The starting design was a nanobody seated against a mostly helical face of VapC, a bacterial ribonuclease.

Target sequence: MSDSTTVYVLDSYALLAYLGGETGEGRVKEILHETSRGNNRTLMSLINLGEVVYITERERGLAKAQEVLAIIEQLPIEILSVDRQVVLGAAHVKANYPVAYADAFAITAAQANDGVLVTGDPEFKVVKDVVRIEWIG

Starting nanobody: QVQLQESGGGLVQPGGSLRLSCAASGSIPFILRMGWYRQAPGKQRELVAAIFFTGNTNYADSVKGRFTISRDNAKNTVYLQMNSLKPEDTAVYYCTALDARFVEDYWGQGTQVTVSS

Computed backbone of the complex, before any changes:
């Protein structure tokens, strides 16, 4: 792949900002628009999708969570599966950095795909030397 | 494919109120956000208010406390209640809808709001 094709990895913070119009929504919209045109790739771990779903269900109920999932399925986001190697990679990150386990999957996805992690969650500051981060918050 | 029809514009005195409506028609199962932009003569188009399918709302600072956006989810219709209108609110008001699939905004033809001094 050429160096002109950027791979972005969204964590749950970034996707929730886009869906809900929070700070950083405009930047996530730009990334997704360019993905829909084929100018970059946008990825998300299945684990972080699960976070978006449970946060939405907890805050807004099951019906809204089902709507959110249907919308996400239409977005130009490649949802990454979770196999043994992904779990072991995320476990390694969790063992070495004070991040939540689900955040370790976002970090692992970015590392594995030479991607830029898109987030506004300050917890990720501790991994700035092992993953490229684009801050939206 | 998506058509937006604005209504409710008109002429009003300063301090008055107007209620704008915008109905979306066509096959639009995936509208992420609806909202309003405005453009005064000689100025760039600016965001006025937006409402996301989550219920979250965003407002321009210049209209906070005076304008309220709301949505009828069943009808894919958005409303803008404009109170305490000022001459600087005079503009063409455009309805917008963001299609989640294409990450593209659809635009209405606009409705004129004139606040006479």
């Amino acid at each position: 792949m050429s160096d002109s094709t950027t791979v972005y990895v969204l964590d749950s913070y970034a996707l929730l900002a886009y869906l809900g119009g929070e700070t950083g929504e405009g930047r996530v919209k730009e990334i997704l628009h360019e993905t829909s045109r084929g100018n970059n790739r946008t990825l998300m771990s299945l684990i972080n999708l699960g976070e978006v779903v449970y946060i939405t269900e907890r805050e807004r109920g099951l019906a809204k969570a089902q709507e959110v999932l249907a919308i996400i399925e239409q977005l130009p986001i490649e949802i990454l599966s979770v196999d043994r190697q992904v779990v072991l990679g995320a476990a390694h990150v969790k063992a070495n950095y004070p991040v939540a386990y689900a955040d370790a999957f976002a970090i692992t996805a970015a590392q594995a795909n030479d991607g830029v992690l898109v987030t506004g969650d300050p917890e990720f500051k501790v991994v700035k030397d092992v993953v490229r981060i684009e801050w939206i918050g | 494919q998506v058509q937006l029809q604005e209504s409710g514009g008109g002429l009003v005195q300063p301090g008055g109120s107007l209620r704008l409506s915008c109905a979306a028609s066509g096959s639009i199962p995936f509208i992420l956000r609806m909202g309003w932009y405005r453009q005064a003569p000689g100025k760039q188009r600016e965001l006025v208010a937006a409402i996301f399918f989550t219920g979250n709302t965003n407002y321009a600072d210049s209209v906070k406390g005076r304008f309220t956006i709301s949505r009828d989810n069943a009808k894919n219709t958005v409303y803008l209640q404009m109170n305490s209108l000022k001459p600087e609110d005079t503009a063409v008001y455009y309805c917008t809808a963001l299609d989640a699939r294409f990450v593209e905004d659809y635009w209405g033809q606009g409705t004129q709001v004139t606040v006479s001094s």

Residues are numbered sequentially along each chain, not by an antibody scheme. All structures and binding effects here were computed rather than measured, and may be mistaken.

The binder's CDR2 lay along the target's L19 to E25 stretch, with F53 reaching across to the helix bearing K64, V68 and I71. From CDR1, F30 rested on target I71 and Q74, and L32 on target Y18 and L19. CDR3 set V103 among target K29, L32, H33 and P76, with D105 forming a salt bridge alongside. Each mutant was made from the best design so far, called the parent.

## Mutant 1: N58D

The first swap put an acid in place of CDR2's N58, which hydrogen-bonded to the backbone of target G21. The mutant ranked worse and was dropped. It could not be placed reliably on the target, so its contacts were unknown. Aspartate lacks the amide's hydrogen-bond donor, and its charge may have been unwelcome near target E22 and E25.

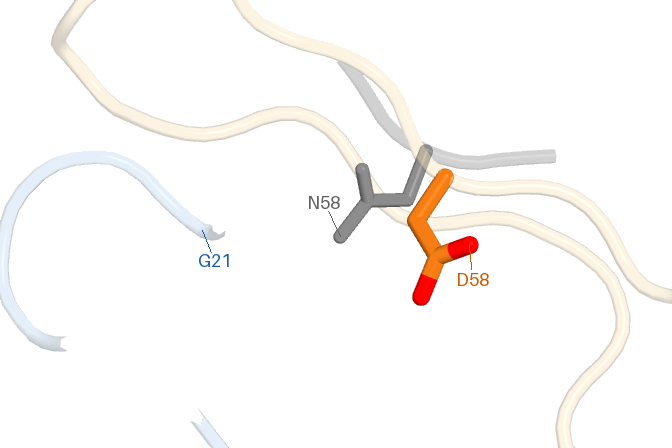
N58D beside target G21, with the old side chain in gray, the new one in orange and the target in blue. These views use one predicted model apiece and draw its polar contacts as dashes; the text goes by what most predictions agree on, which may be fewer bonds.

## Mutant 2: N58K

The same asparagine, with its bond to target G21, next became lysine. The ranking hardly moved, and the parent stayed. Lysine only grazed G21, while binder R33 gained a salt bridge to target E25, which may have offset the lost bond.

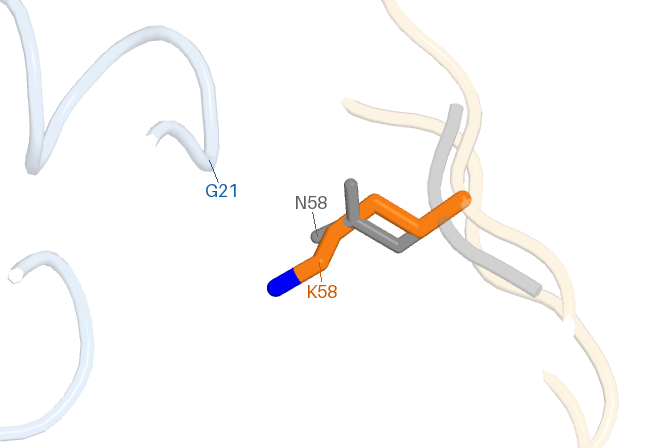
N58K beside target G21.

## Mutant 3: D105E

In CDR3, D105E lengthened the acid that paired with target K29. By the score this was a tie, and it was not kept. Glutamate made the same salt bridge, and binder F53 picked up target E67. The flexible lysine could apparently meet an acid of either length.

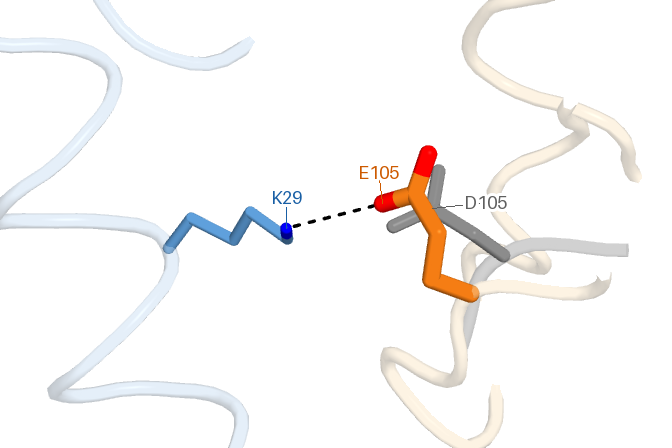
D105E with target K29.

## Mutant 4: T54G

Binder T54 leaned on target G20 and hydrogen-bonded through its backbone to target R60. Swapping it for glycine gave a far poorer predicted binder, which was discarded. No dependable placement emerged. Glycine could in principle keep a backbone bond, so the likelier costs were lost packing and a floppier CDR2.

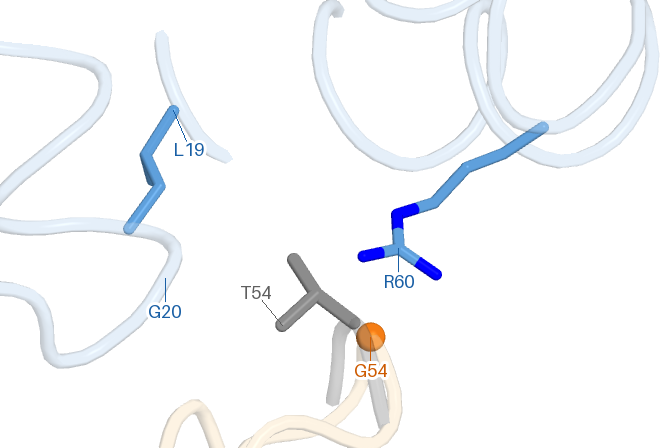
T54G with target L19, G20 and R60.

## Mutant 5: F102T

F102T put a small polar residue in place of a CDR3 ring that only brushed target H33 and S36. The mutant ranked far higher and became the parent. The backbone of T102 now hydrogen-bonded to S36, and binder E104 gained a salt bridge to target R37. Removing a bulky, little-used ring probably let the loop settle against this helix.

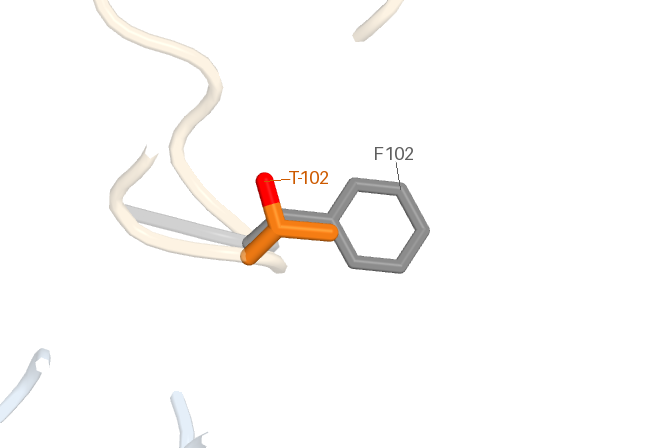
F102T, with no target residue close enough to be drawn.

## Mutant 6: V103E

Next door, V103E introduced a charge where valine nestled among target K29, L32, H33 and P76. It was far inferior by the score, so valine stayed. The complex was too uncertain to read contacts from. I suspect that burying a carboxylate against leucine and proline cost more than pairing with K29 could repay.

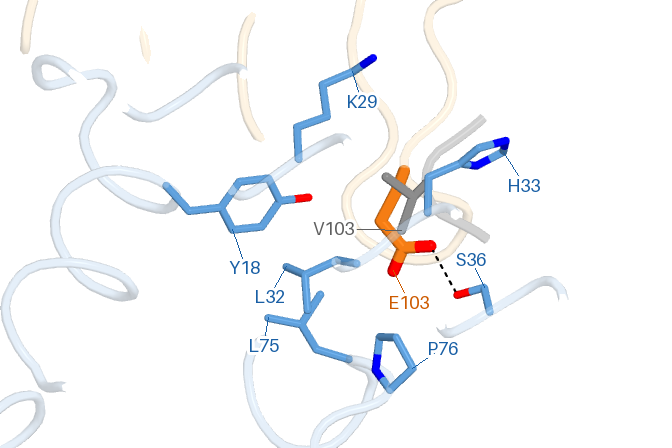
V103E among target K29, L32, H33, P76 and their neighbours.

## Mutant 7: L32I and N58K

Binder L32, which touched target Y18 and L19, became isoleucine, while N58, bonded to target G21, became lysine. The pair made a better predicted binder, and both swaps were carried forward. I32 kept only Y18, and K58 lay against G21. Binder L98 also reached Y18, though binder R33 now sat near the like charge of target K29. N58K had been neutral in an earlier parent, hinting that repacking around Y18 mattered, but L32I was never tried alone.

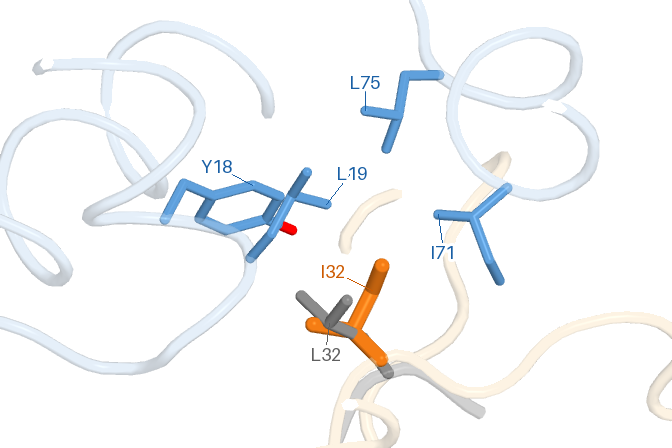
L32I with target Y18, L19, I71 and L75.

## Mutant 8: F52L and F53Y

F52L and F53Y altered both CDR2 rings. F52 had covered target G20, G21 and E25, while F53 touched target L19, V68 and I71 and made a backbone bond to K64. This mutant ranked lower and was set aside. L52 lost E25, and Y53 kept K64 and I71 but traded L19 and V68 for E67. Binder K58 gained a bond to the G21 backbone. Thinner packing at either swapped position could explain the drop.

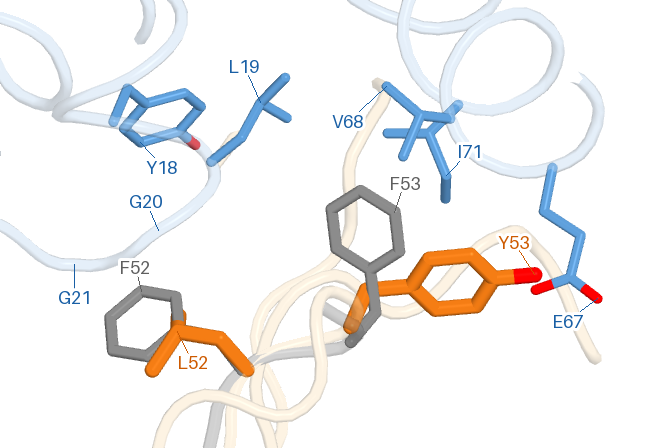
F52L and F53Y with target Y18 to G21, E67, V68 and I71.

## Mutant 9: F53Y and N56H

Tyrosine again replaced binder F53 on its hydrophobic patch, now together with N56H. N56 had rested on target G20 and hydrogen-bonded to its backbone, as well as to E22 and R60. The result was inferior by the score, and the parent stood. H56 kept G20 and R60 but lost E22, and Y53 exchanged L19 for E67. Binder R33 no longer crowded target K29. Both tyrosine mutants lost the L19 contact, which cast suspicion on that swap without isolating it.

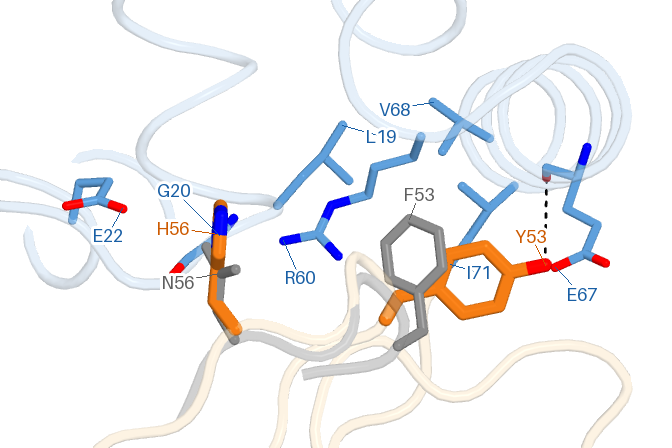
F53Y and N56H with target L19, G20, E22, R60, E67, V68 and I71.

## Mutant 10: F52V and N56Y

F52V shrank the ring covering target G20, G21 and E25, and N56Y enlarged the amide bonded to target G20, E22 and R60. Together they ranked far worse, and neither was kept. V52 merely skimmed L19 and G20, and Y56 skimmed G20 with none of the old bonds. Binder F53 gained target E67 but lost its backbone bond to K64, suggesting that CDR2 as a whole had been unseated.

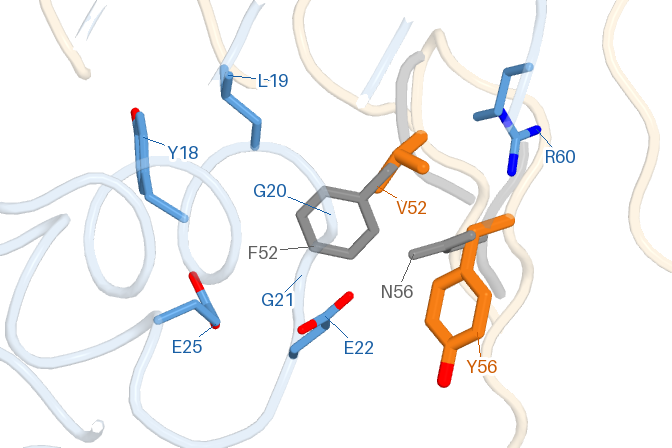
F52V and N56Y with target Y18 to E22, E25 and R60.

## Mutant 11: N56S

Binder N56, with its bonds to target G20, E22 and R60, was then shortened to serine. The mutant ranked level with the parent, which was retained. Serine still touched G20 and bonded to R60, so the other hydrogen bonds seemed dispensable.

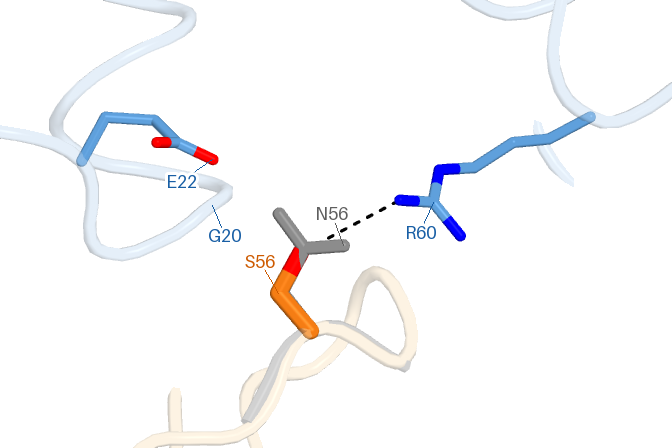
N56S with target G20, E22 and R60.

## Mutant 12: K58E

K58E reversed the charge of the binder residue lying against target G21. This was a poorer predicted binder, and lysine stayed. Glutamate found no lasting partner, although binder F53 gained target E67. Both acids tried here had now fared badly, consistent with repulsion from target E22 and E25.

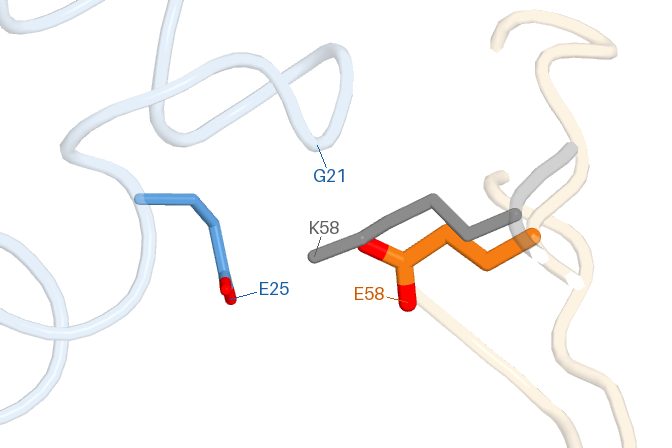
K58E with target G21 and E25.

## Mutant 13: F52N and T54K

F52N made the cover over target G20, G21 and E25 polar, while T54K lengthened the residue whose backbone bonded to target R60. The mutant ranked far lower and was dropped. N52 bonded to the backbone of target L19 and G20, and K54 touched L19 and kept the R60 bond. However, binder N56 lost its packing against G20, as did binder L98 against Y18. The new bonds probably could not replace the ring, or lysine was repelled by target R60 and K64, or both.

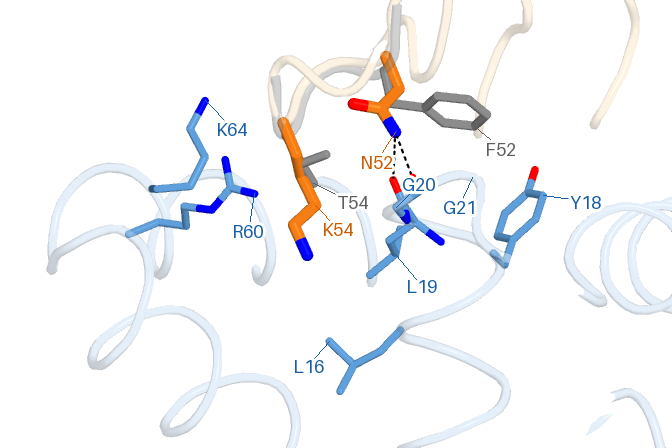
F52N and T54K with target L16, Y18 to G21, R60 and K64.

## Mutant 14: F53V

F53V trimmed the binder ring that touched target L19, V68 and I71. Superior by the score, this mutant became the parent. Valine kept L19, V68 and the backbone bond to K64, and exchanged I71 for E67. Binder F52 now reached target L19, and T54 regained G20, so a smaller hydrophobic residue seemed to let its neighbours sit closer.

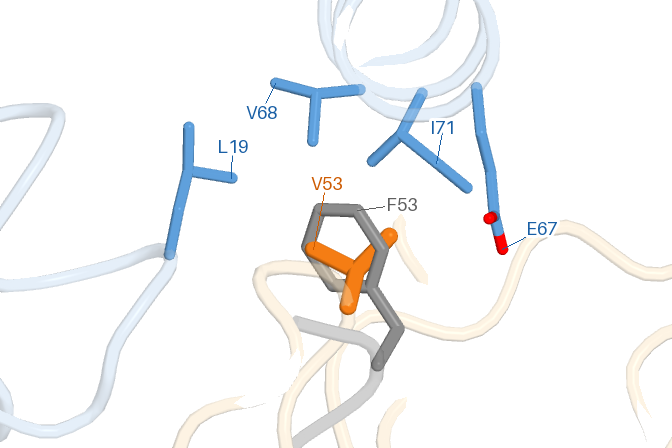
F53V with target L19, E67, V68 and I71.

## Mutant 15: N56R

Arginine replaced binder N56, still bonded to target G20, E22 and R60. Predicted binding was essentially unchanged, and asparagine stayed. R56 kept the G20 backbone bond and lay along E22 in a salt bridge, but lost R60, apparently an even trade.

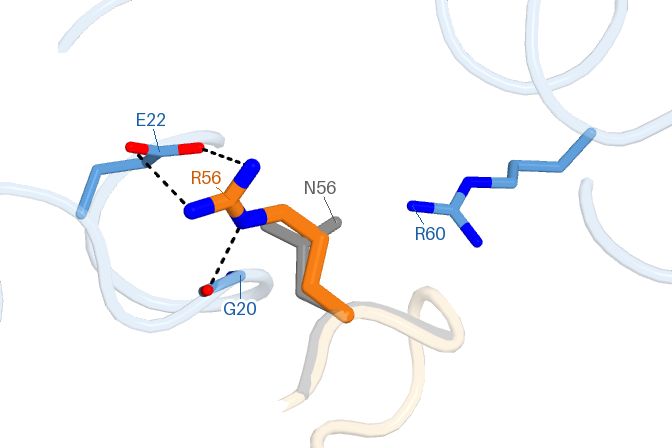
N56R with target G20, E22 and R60.

## Mutant 16: I32A

I32A cut back the CDR1 side chain resting on target Y18. The mutant ranked neither higher nor lower and was not adopted. Alanine made only glancing contact with Y18 and I71, but binder R33 paired with target E25, and V53 reached I71. Those gains may have compensated, or bulk here mattered little.

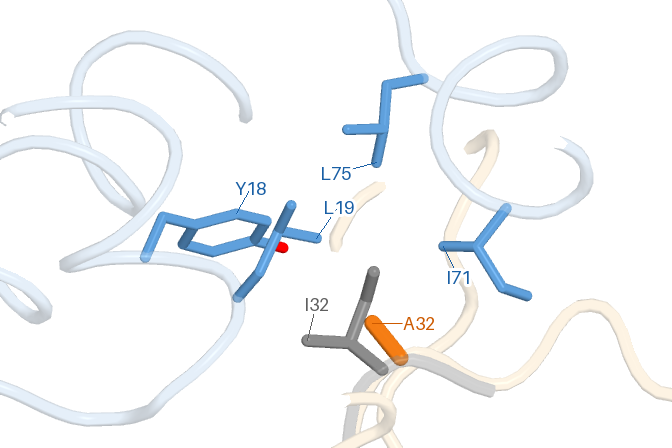
I32A with target Y18, L19, I71 and L75.

## Mutant 17: R33K

Binder R33, close to the like charge of target K29, was swapped for lysine. The score was about the same, leaving the parent in place. K33 formed a salt bridge with target E25, and the contacts did not explain why that brought no gain.

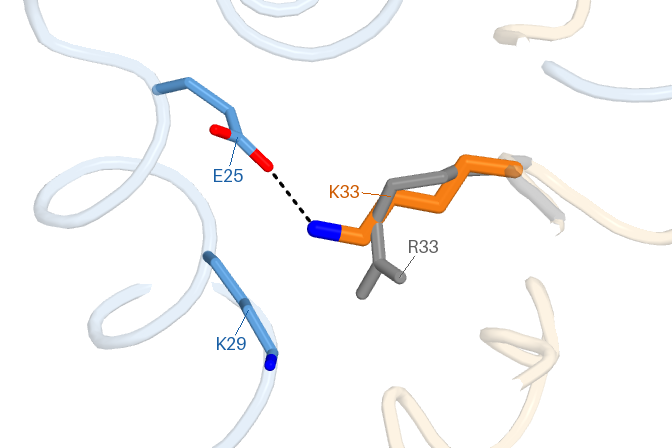
R33K with target E25 and K29.

## The best design and what the target favored

Mutant 14 was the best overall, carrying L32I, F53V, N58K and F102T. It ranked far higher than the start, and its interface was predicted with confidence. In that model, binder K58 hydrogen-bonded to the backbone of target G21, and E104 to target H33.

Final nanobody: QVQLQESGGGLVQPGGSLRLSCAASGSIPFIIRMGWYRQAPGKQRELVAAIFVTGNTKYADSVKGRFTISRDNAKNTVYLQMNSLKPEDTAVYYCTALDARTVEDYWGQGTQVTVSS

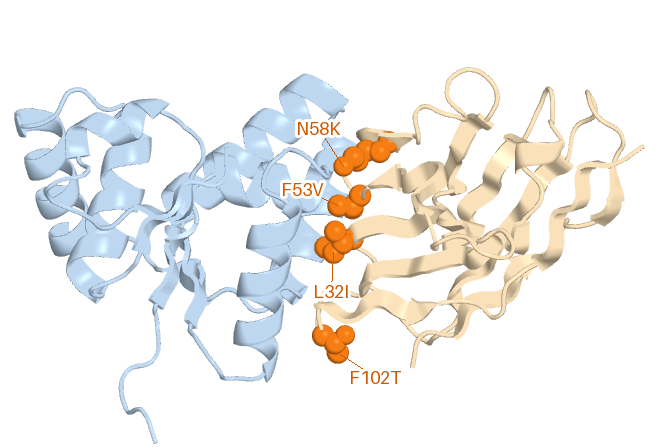
The final complex, with the target in pale blue, the binder in pale orange and the side chains that differ from the start as orange spheres.

The predictions favored a close fit of CDR2 over the target's L19 to E25 stretch, where glycines leave the backbone accessible. That meant a compact hydrophobic residue at binder position 53, threonine at 54 and probably a ring at 52, though F52 was only changed in pairs. Position 56 accepted asparagine, serine or arginine, and 58 took asparagine or lysine.

In CDR3 they favored small, polar threonine at 102 and hydrophobic valine at 103, with either acid at 105 meeting target K29. CDR1 was more tolerant at 32 and 33, while the contacts of binder F30, L98 and R101 went untested. The predictions argued against acids at 58 or 103, glycine at 54 and, less certainly, smaller residues at 52 or rings such as tyrosine at 53 and 56. Close packing generally seemed to count for more than an extra salt bridge.